# Designing an antibody Fv against a DUF2190 family protein

The target is a DUF2190 family protein: MNNTHIVNPCGKAEFAAANAAYTNVAASAGTWNKGPDAVLVWATTNAYIEVGDSPTATSASTPIPANTIVLFKVPPGVTDTWSVSAIQIAANGTVYAKPINQG

The starting Fv, with its heavy chain (HC) and light chain (LC) each numbered sequentially: VH: QVQLQESGPGLVKPSETLSLTCTVSGYSISKKNWWGWIRQPPGKGLEWIGSINHKGKTLYNPSLKTRVTISVDTSKNQFSLKLSSVTAADTAVYYCARALDPDPDTMRDHPFDFGIWGQGTMVTVSS VL: QSALTQPPSASGSPGQSVTISCTGTSSDLSENSTVSWYQQHPGKAPKLMIYEDSERPSGVPDRFSGSKSGNTASLTVSGLQAEDEADYYCSSPLSPDTLVFGGGTKLTVL

This is the structural model for those sequences.
């Protein structure tokens, strides 16, 4: 049911939550091995978000509203590590991310 | 030691396409980073043209966006600039540059902070 | 006209300090912006001196310092030396995707 808010956080220490402070310069949160199929993302201000291998968020990346948990799929085909990148839309902020399994 | 060198024709006729190549040595262009083109008309200030990263993602100056193409050739360790429909206003020294690596303490990327520059090449648009 | 305004010239005597300003509107330069500074000697490529308002790249002497307050960023060069005579440009992203340079300041060491 798409209405549930129950998530399955990855419990291994290597998949601990991470954060990064962004400005009008993008910042990357976390460096995680492949495994998780999704990531919870939360930002303190409106931000553009990009998830993947060596991401750099730009205005072409996915916008999310401030203080709102959004679920991103970890792109298939990551062969090394992956991260969450964020950049401000208008104001500095902090992005928080936590790998999860939906499945 | 990382070095960048611009190359291409120094003279371009009006309405034609300006085409420049930046050859990178001492660093693989396929590694994570951003690469930029910046120009400077004689006696005037700096103007950012655009940037490209290792995955081919591009950012362009909105005032030039309809005329500019930046591309990467990983097999030759090069990135290039094409500027179409040139006029005398496009006469400038053209620089290629490499952005700073991400800051390890803050994890911030610096796609617009250019730490390594080529020597520049003068391109004249002659009518 | 650049969105970032610099004085066209500045000067100081050897050993003194000079401050170069870079001013924008509140939408173009604020606490939510970052500002960088470049030095350019005649006939040479620019050199990055300051990024993120006040950070120095490796190899830049600490007599170059940057600050930002309100809508104005400042580059201060202390202990002026003859080699500091150059053009100085500020820069800032106006949006995540667009870089703008100030008009430049010619620094003369008297």
């Amino acid at each position: 049911m798409n209405n549930t808010h129950i998530v399955n956080p990855c419990g291994k220490a290597e998949f601990a939550a991470a954060n990064a402070a962004y400005t009008n310069v993008a910042a990357s949160a976390g460096t995680w091995n492949k495994g998780p199929d999704a990531v919870l993302v939360w930002a303190t201000t409106n931000a553009y978000i990009e998830v993947g291998d060596s991401p750099t968020a730009t205005s072409a990346s996915t916008p999310i509203p401030a203080n709102t948990i959004v679920l991103f799929k970890v792109p298939p085909g990551v062969t090394d590590t992956w991260s969450v990148s964020a950049i401000q839309i208008a104001a500095n902020g902090t992005v928080y991310a936590k790998p999860i399994n939906q499945g | 030691q990382v070095q960048l060198q611009e190359s291409g024709p120094g003279l371009v006729k009006p309405s034609e396409t300006l085409s420049l190549t930046c050859t990178v040595s001492g660093y693989s262009i396929s590694k994570k980073n951003w690469w930029g083109w910046i120009r400077q008309p004689p006696g005037k200030g700096l103007e950012w043209i655009g940037s490209i990263n290792h995955k081919g993602k591009t950012l362009y100056n909105p005032s030039l966006k309809t005329r500019v193409t930046i591309s990467v050739d990983t097999s030759k360790n090069q990135f290039s600039l094409k500027l179409s429909s040139v006029t005398a206003a496009d006469t400038a020294v053209y620089y290629c540059a490499r952005a700073l690596d991400p800051d390890p303490d803050t994890m911030r990327d610096h796609p617009f902070d250019f730490g390594i520059w080529g020597q520049g090449t003068m391109v004249t648009v002659s009518s | 006209q650049s969105a970032l305004t610099q004085p066209p010239s500045a000067s100081g005597s050897p050993g003194q300090s000079v401050t170069i300003s870079c001013t924008g509107t509140s939408s173009d330069l604020s606490e939510n912006s970052t500002v960088s500074w470049y030095q350019q000697h005649p006939g040479k490529a620019p050199k990055l001196m300051i990024y993120e308002d006040s950070e120095r790249p490796s190899g830049v002497p600490d007599r170059f310092s940057g600050s930002k307050s309100g809508n104005t960023a400042s580059l201060t060069v202390s202990g002026l030396q003859a080699e500091d005579e150059a053009d100085y440009y500020c820069s800032s992203p106006l949006s995540p995707d667009t870089l703008v340079f100030g008009g430049g300041t010619k620094l003369t060491v008297l």

All structures and binding outcomes here are computed predictions, and none has been measured.

## The light-chain loops and CDR-H3

With LC Thr34Ser, the modelled interaction gets much weaker, and the starting design remains the incumbent, or best design so far. In CDR-L1, Thr34 packs against target Thr23 and Val25 and hydrogen-bonds to Asn24 through both backbone and side chain. The variant has no reliable binding pose. Serine keeps the hydroxyl, so the missing methyl probably supplies packing or holds that hydroxyl in position.

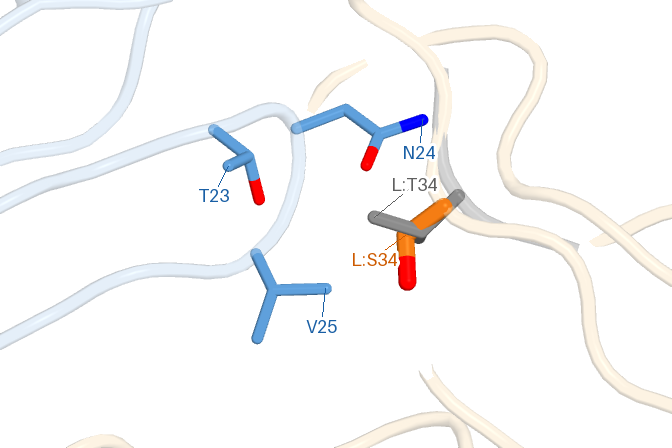
LC Thr34Ser beside target Thr23, Asn24 and Val25, with the old side chain gray, the new one orange and target residues blue. Only one of the repeated predictions is pictured each time, with dashes for its possible hydrogen bonds; the discussion ignores those that don't recur across predictions.

The CDR-L3 variant LC Ser95Asn is predicted to bind better and becomes the incumbent. Ser95 has no lasting target contact, and asparagine only grazes target Ser59. Next door, LC Pro96 shifts its packing from target Tyr48 to Asn24, suggesting that the benefit comes from how the loop sits.

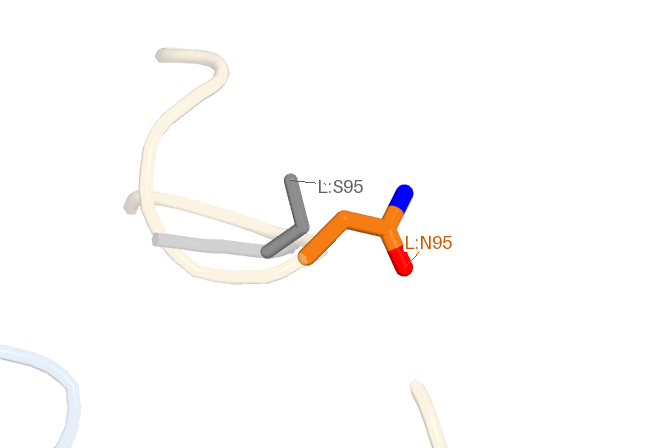
LC Ser95Asn, with no target residue near enough to draw.

HC Asp109Asn/Pro111Arg, in CDR-H3, strengthens the modelled interaction, and both edits are carried forward. Position 109 keeps its backbone hydrogen bond with target Ala26 but loses its side-chain bond to Thr56. Arg111 reaches the backbone of target Ala57, where proline had no steady contact. HC His110 also gains packing on target Val25, and HC Lys32 a hydrogen bond to target Ser54. Arginine's long reach is a plausible advantage, but neither edit is tested alone.

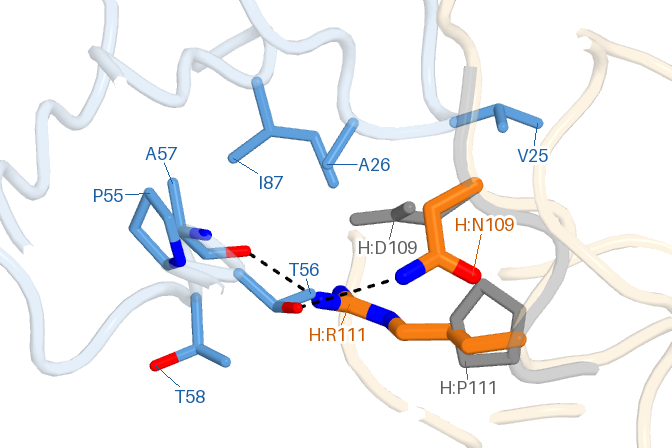
HC Asp109Asn/Pro111Arg among target Val25, Ala26, Thr56, Ala57 and Thr58.

LC Ser33Asn/Thr34Tyr is predicted to bind worse, so the incumbent stays. Where Ser33 only brushes target Asn24, asparagine packs against it and hydrogen-bonds to both Asn24 and Gln88. Tyr34 retains threonine's packing and backbone bond but loses the side-chain bond to Asn24. LC Asn32 gains a bond to the backbone of target Ala90, while it and LC Glu31 each lose a contact with target Asn92. The new bonds apparently fail to repay this rearrangement of CDR-L1.

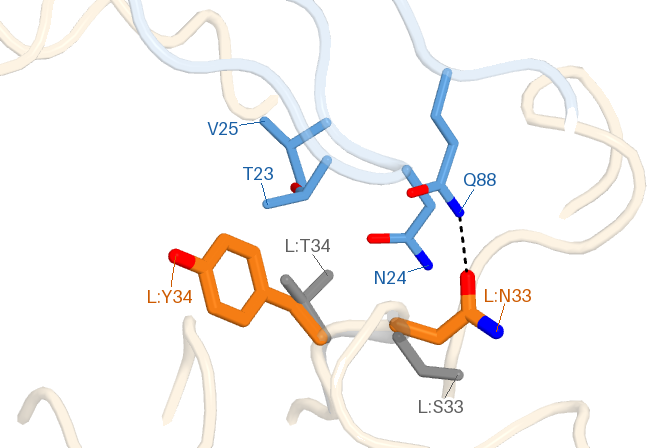
LC Ser33Asn/Thr34Tyr with target Thr23, Asn24, Val25 and Gln88.

For LC Ser92His/Pro96Tyr, the modelled interaction gets far weaker, and the pair is discarded. In the incumbent, Ser92 lies at the edge of target Asn24, and Pro96 packs against Asn24 and Ile87. No dependable pose emerges with the two aromatic rings. Either could crowd this patch, and removing proline may also loosen CDR-L3.

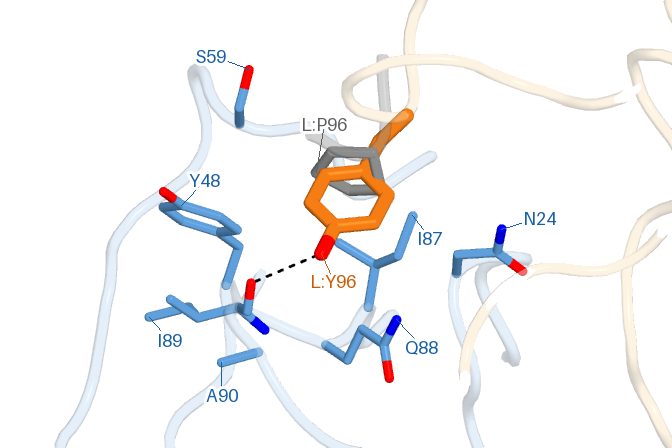
LC Pro96Tyr near target Asn24, Tyr48, Ser59 and Ile87.

## The heavy chain along target Asp53 to Thr56

HC Lys32His/Trp34Glu leaves predicted binding about the same and is not adopted. In CDR-H1, Lys32 forms a salt bridge with target Asp53 and both bonds to and packs on Ser54; histidine keeps only the packing. Trp34 rests on target Thr56, which glutamate scarcely reaches, and HC Lys57 loses its packing on target Thr58. These losses cost little, so this edge of the interface seems tolerant.

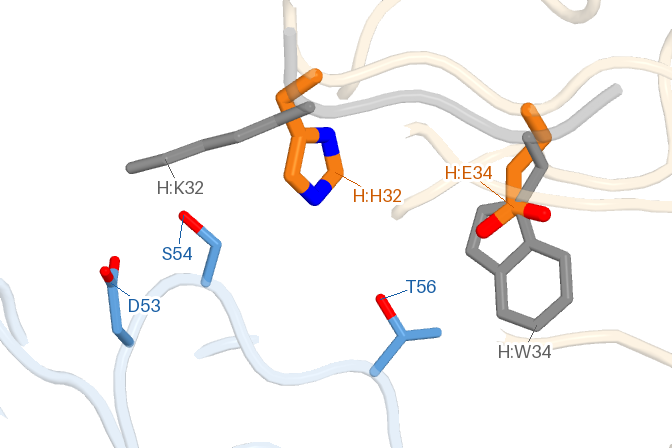
HC Lys32His/Trp34Glu beside target Asp53, Ser54 and Thr56.

The variant HC Lys55Leu/Asn109Arg is predicted to bind worse than the incumbent. Lys55, in CDR-H2, donates a hydrogen bond to the backbone of target Asp53, which leucine's side chain cannot do. Arg109 keeps the backbone bond with target Ala26 and adds packing on Ser54 and Thr56, and HC Trp34 gains a bond to Thr56. However, HC Arg111 switches from the backbone of target Ala57 to that of Asn24, and HC His110 leaves target Val25. Either the lost lysine bond or the rearranged CDR-H3 could be responsible.

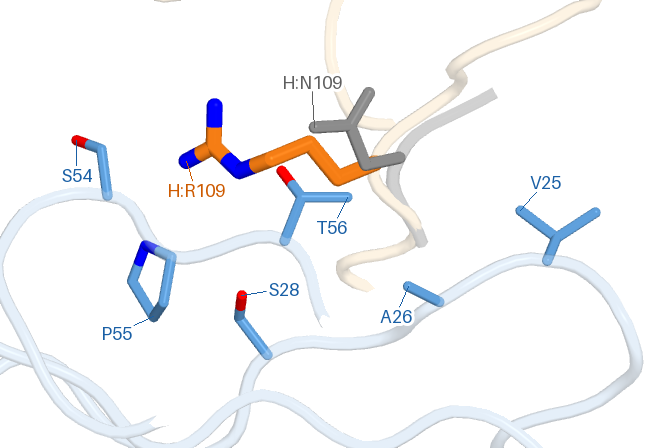
HC Asn109Arg with target Ala26, Ser54, Pro55 and Thr56.

## CDR-H3 and its neighbours

With HC Met107Leu, the modelled interaction is essentially unchanged, and methionine stays. Both residues make a backbone hydrogen bond with the target strand at Ser28, a contact that needs no particular side chain. Leucine adds packing on target Ala20, and HC Arg108 on target Thr23, without a clear benefit.

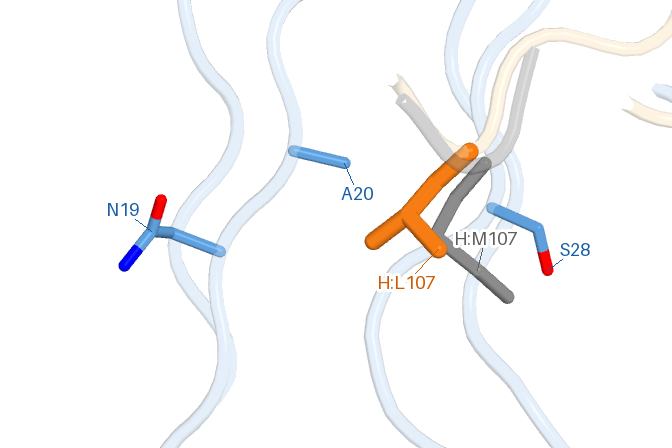
HC Met107Leu beside target Asn19, Ala20 and Ser28.

HC Met107Val/LC Asp97Gly is predicted to bind much worse and is set aside. The incumbent's Asp97, in CDR-L3, packs on target Thr58 and hydrogen-bonds to the backbone and side chain of Ser59. The variant yields no trustworthy pose. Glycine removes the carboxylate that suits these donors, while valine's branch close to the backbone might disturb the pairing with target Ser28. The two effects cannot be separated.

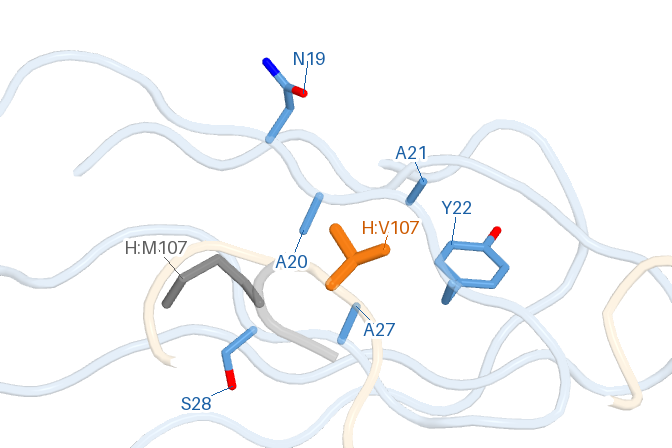
HC Met107Val laid onto the incumbent's pose, near target Ala20, Ala21, Ala27 and Ser28.

HC Arg108Leu/Arg111Lys greatly weakens the modelled interaction, leaving the incumbent in place. Arg108 does two jobs, packing on target Val25 and Ala27 while hydrogen-bonding to the backbone of Ala21. Arg111 bonds to the backbone of target Ala57. The variant's pose is too uncertain to read, but leucine has no side-chain donor, and lysine keeps the charge without arginine's broad bonding group.

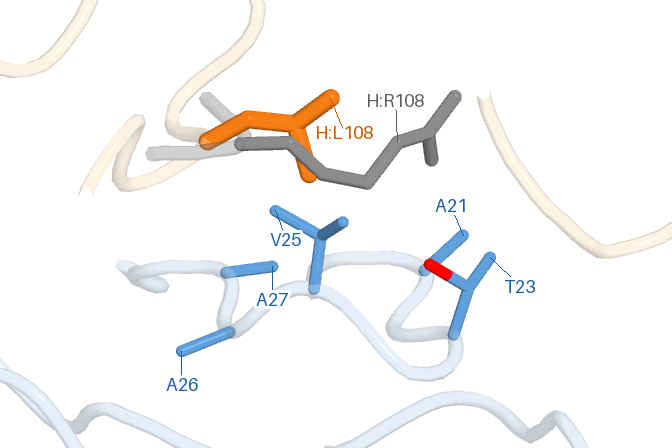
HC Arg108Leu among target Ala21, Thr23, Val25, Ala26 and Ala27.

With HC Met107Leu/Phe112His, the modelled interaction gets stronger, and this variant becomes the incumbent. Leu107 again adds packing on target Ala20 and preserves the bond with Ser28, while HC Lys57 loses its packing on target Thr58. Because leucine alone made no clear difference, the gain points to His112, by itself or together with Leu107. Neither Phe112 nor His112 touches the target steadily, so the contacts do not explain it.

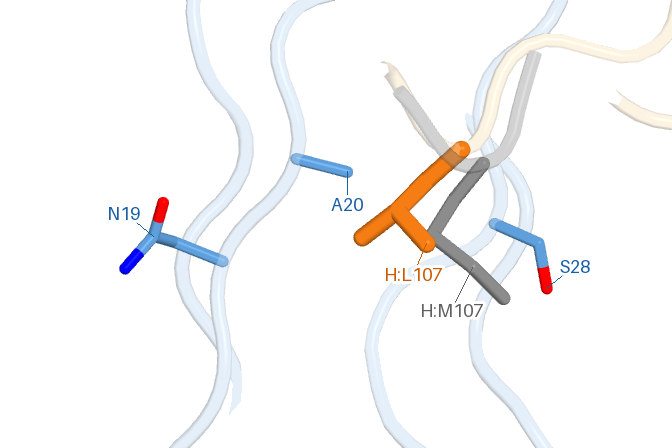
HC Met107Leu with target Asn19, Ala20 and Ser28.

HC Lys32Thr/Arg108Ile is predicted to bind far worse and is dropped. The edits replace a lysine that bonds to and packs on target Ser54, and the arginine spanning target Ala21, Val25 and Ala27. No convincing pose remains. Position 32 has already tolerated histidine, whereas both variants lacking Arg108 fare badly, making the arginine the likelier cause.

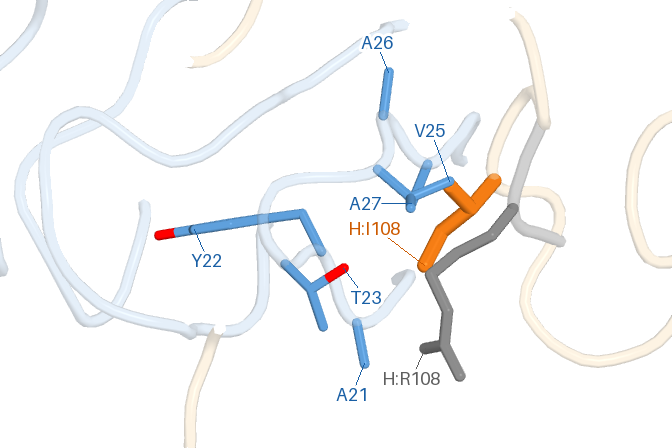
HC Arg108Ile laid onto the incumbent's pose, near target Ala21, Thr23, Val25 and Ala27.

## Around target Asn24 and Ser59

LC Pro93Met makes the modelled interaction much weaker, so proline stays. In CDR-L3, Pro93 packs against target Asn24 and hydrogen-bonds to it through the backbone. Methionine could in principle do both, yet the complex has no reliable pose. The compact ring probably holds the backbone in a shape that fits Asn24.

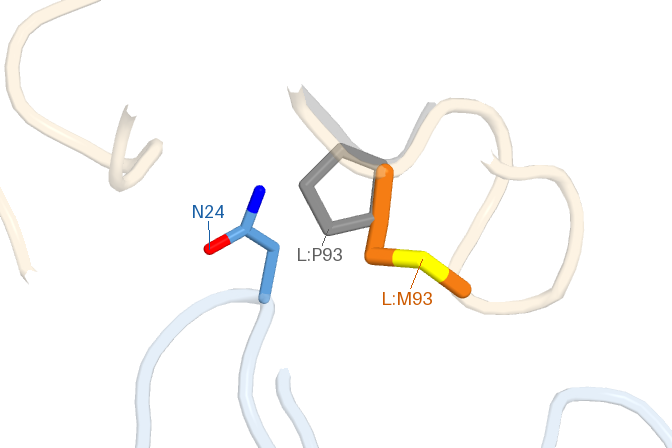
LC Pro93Met beside target Asn24.

For HC Asn109Asp/LC Asp97Ile, predicted binding is far worse, and neither edit is kept. The incumbent's Asn109 pairs with the backbone of target Ala26, and Asp97 packs on target Thr58 and Ser59 while bonding to the latter. The variant cannot be placed with confidence. Earlier incumbents accommodated Asp109, so suspicion falls on isoleucine, whose side chain cannot accept hydrogen bonds.

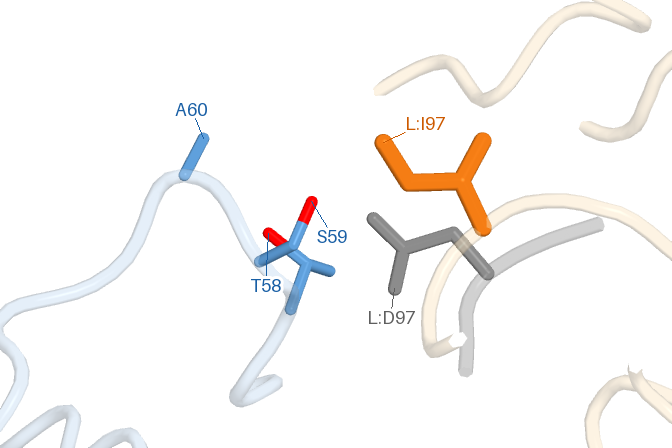
LC Asp97Ile laid onto the incumbent's pose, beside target Thr58, Ser59 and Ala60.

The variant LC Glu31Gln/Pro93Arg is predicted to bind much worse than the incumbent. Glu31 bonds to target Asn92 through its backbone, which glutamine could also do, whereas arginine removes the proline ring beside target Asn24. No dependable pose is found. Given the methionine result, losing Pro93 may be explanation enough.

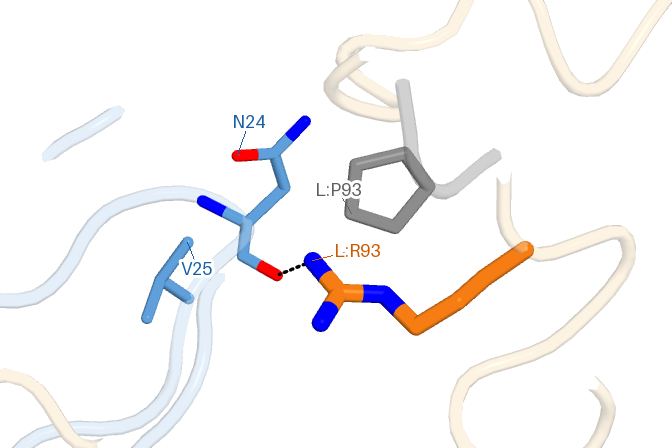
LC Pro93Arg near target Asn24 and Val25.

With HC Leu59Arg, the modelled interaction gets weaker, and leucine is retained. This CDR-H2 position packs on target Thr58 with either residue. Arginine adds a hydrogen bond to target Ser59, and HC Trp34 gains one to target Thr56, but HC Arg111 loses its bond to target Ala57. A second long, positive side chain along this loop may interfere with the first.

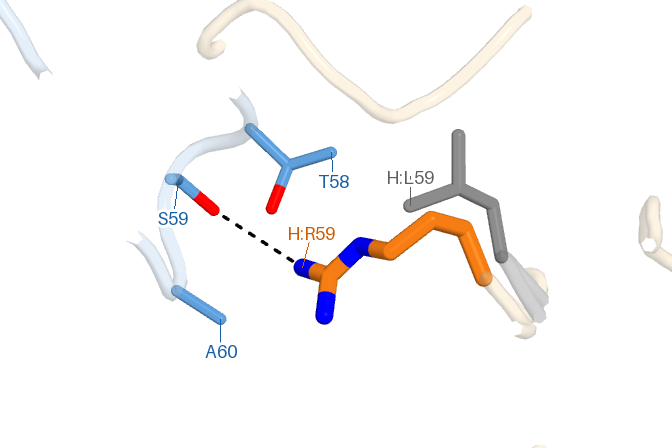
HC Leu59Arg beside target Thr58, Ser59 and Ala60.

LC Asn95Ser, a return to the starting residue, is predicted to bind worse, so asparagine stays. The faint contact with target Ser59 disappears. HC Lys55, HC Leu59 and LC Thr34 also lose contacts with target Asp53, Thr58 and Thr23, respectively, although HC His54 gains a bond to target Ser54 and HC Arg108 packs on Thr23. These scattered changes again suggest that position 95 influences how the Fv sits.

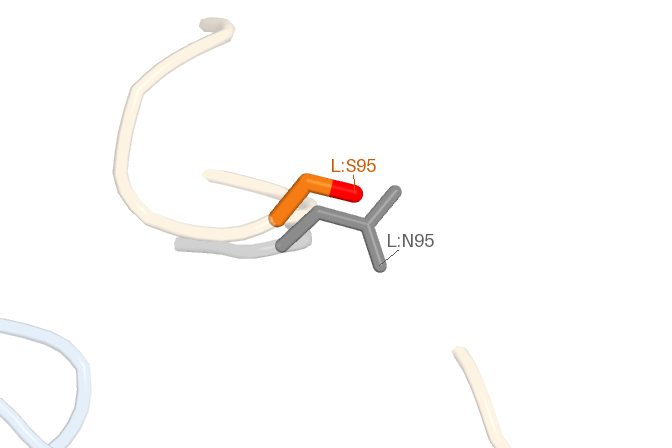
LC Asn95Ser, with no target residue close enough to show.

## The resulting interface

The best design carries HC Met107Leu/Asp109Asn/Pro111Arg/Phe112His and LC Ser95Asn. It has a confidently modelled interface and is predicted to bind far better than the start.

Its sequence is: VH: QVQLQESGPGLVKPSETLSLTCTVSGYSISKKNWWGWIRQPPGKGLEWIGSINHKGKTLYNPSLKTRVTISVDTSKNQFSLKLSSVTAADTAVYYCARALDPDPDTLRNHRHDFGIWGQGTMVTVSS VL: QSALTQPPSASGSPGQSVTISCTGTSSDLSENSTVSWYQQHPGKAPKLMIYEDSERPSGVPDRFSGSKSGNTASLTVSGLQAEDEADYYCSSPLNPDTLVFGGGTKLTVL

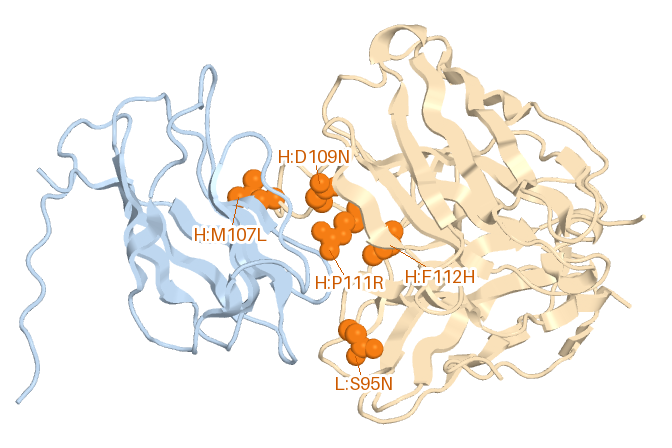
The final complex, with the target pale blue, the binder pale orange and side chains that differ from the start as orange spheres.

The predictions favor a binder that grips the target's Ala20–Ser28 stretch with both chains. Around target Asn24, they favor compact, conformationally restricted residues: LC Thr34, with both methyl and hydroxyl, LC Pro93 and probably LC Pro96. HC Leu107 and Asn109 pair with the target backbone, while HC Arg108 between them supplies a long side chain that both packs and donates a hydrogen bond.

Along the target's Asp53–Ser59 loop, the favored arrangement has donors for the backbone in HC Lys55 and Arg111, a nonpolar HC Leu59 on target Thr58, and an acceptor, LC Asp97, at target Ser59. Several of these preferences rest on paired edits. LC Asn95 and probably HC His112 help despite little direct contact, and HC positions 32 and 34 appear more forgiving.

The predictions argue against aliphatic replacements for HC Arg108, removing the LC Asp97 carboxylate, bulky residues around target Asn24, and new hydrogen bonds that displace existing ones.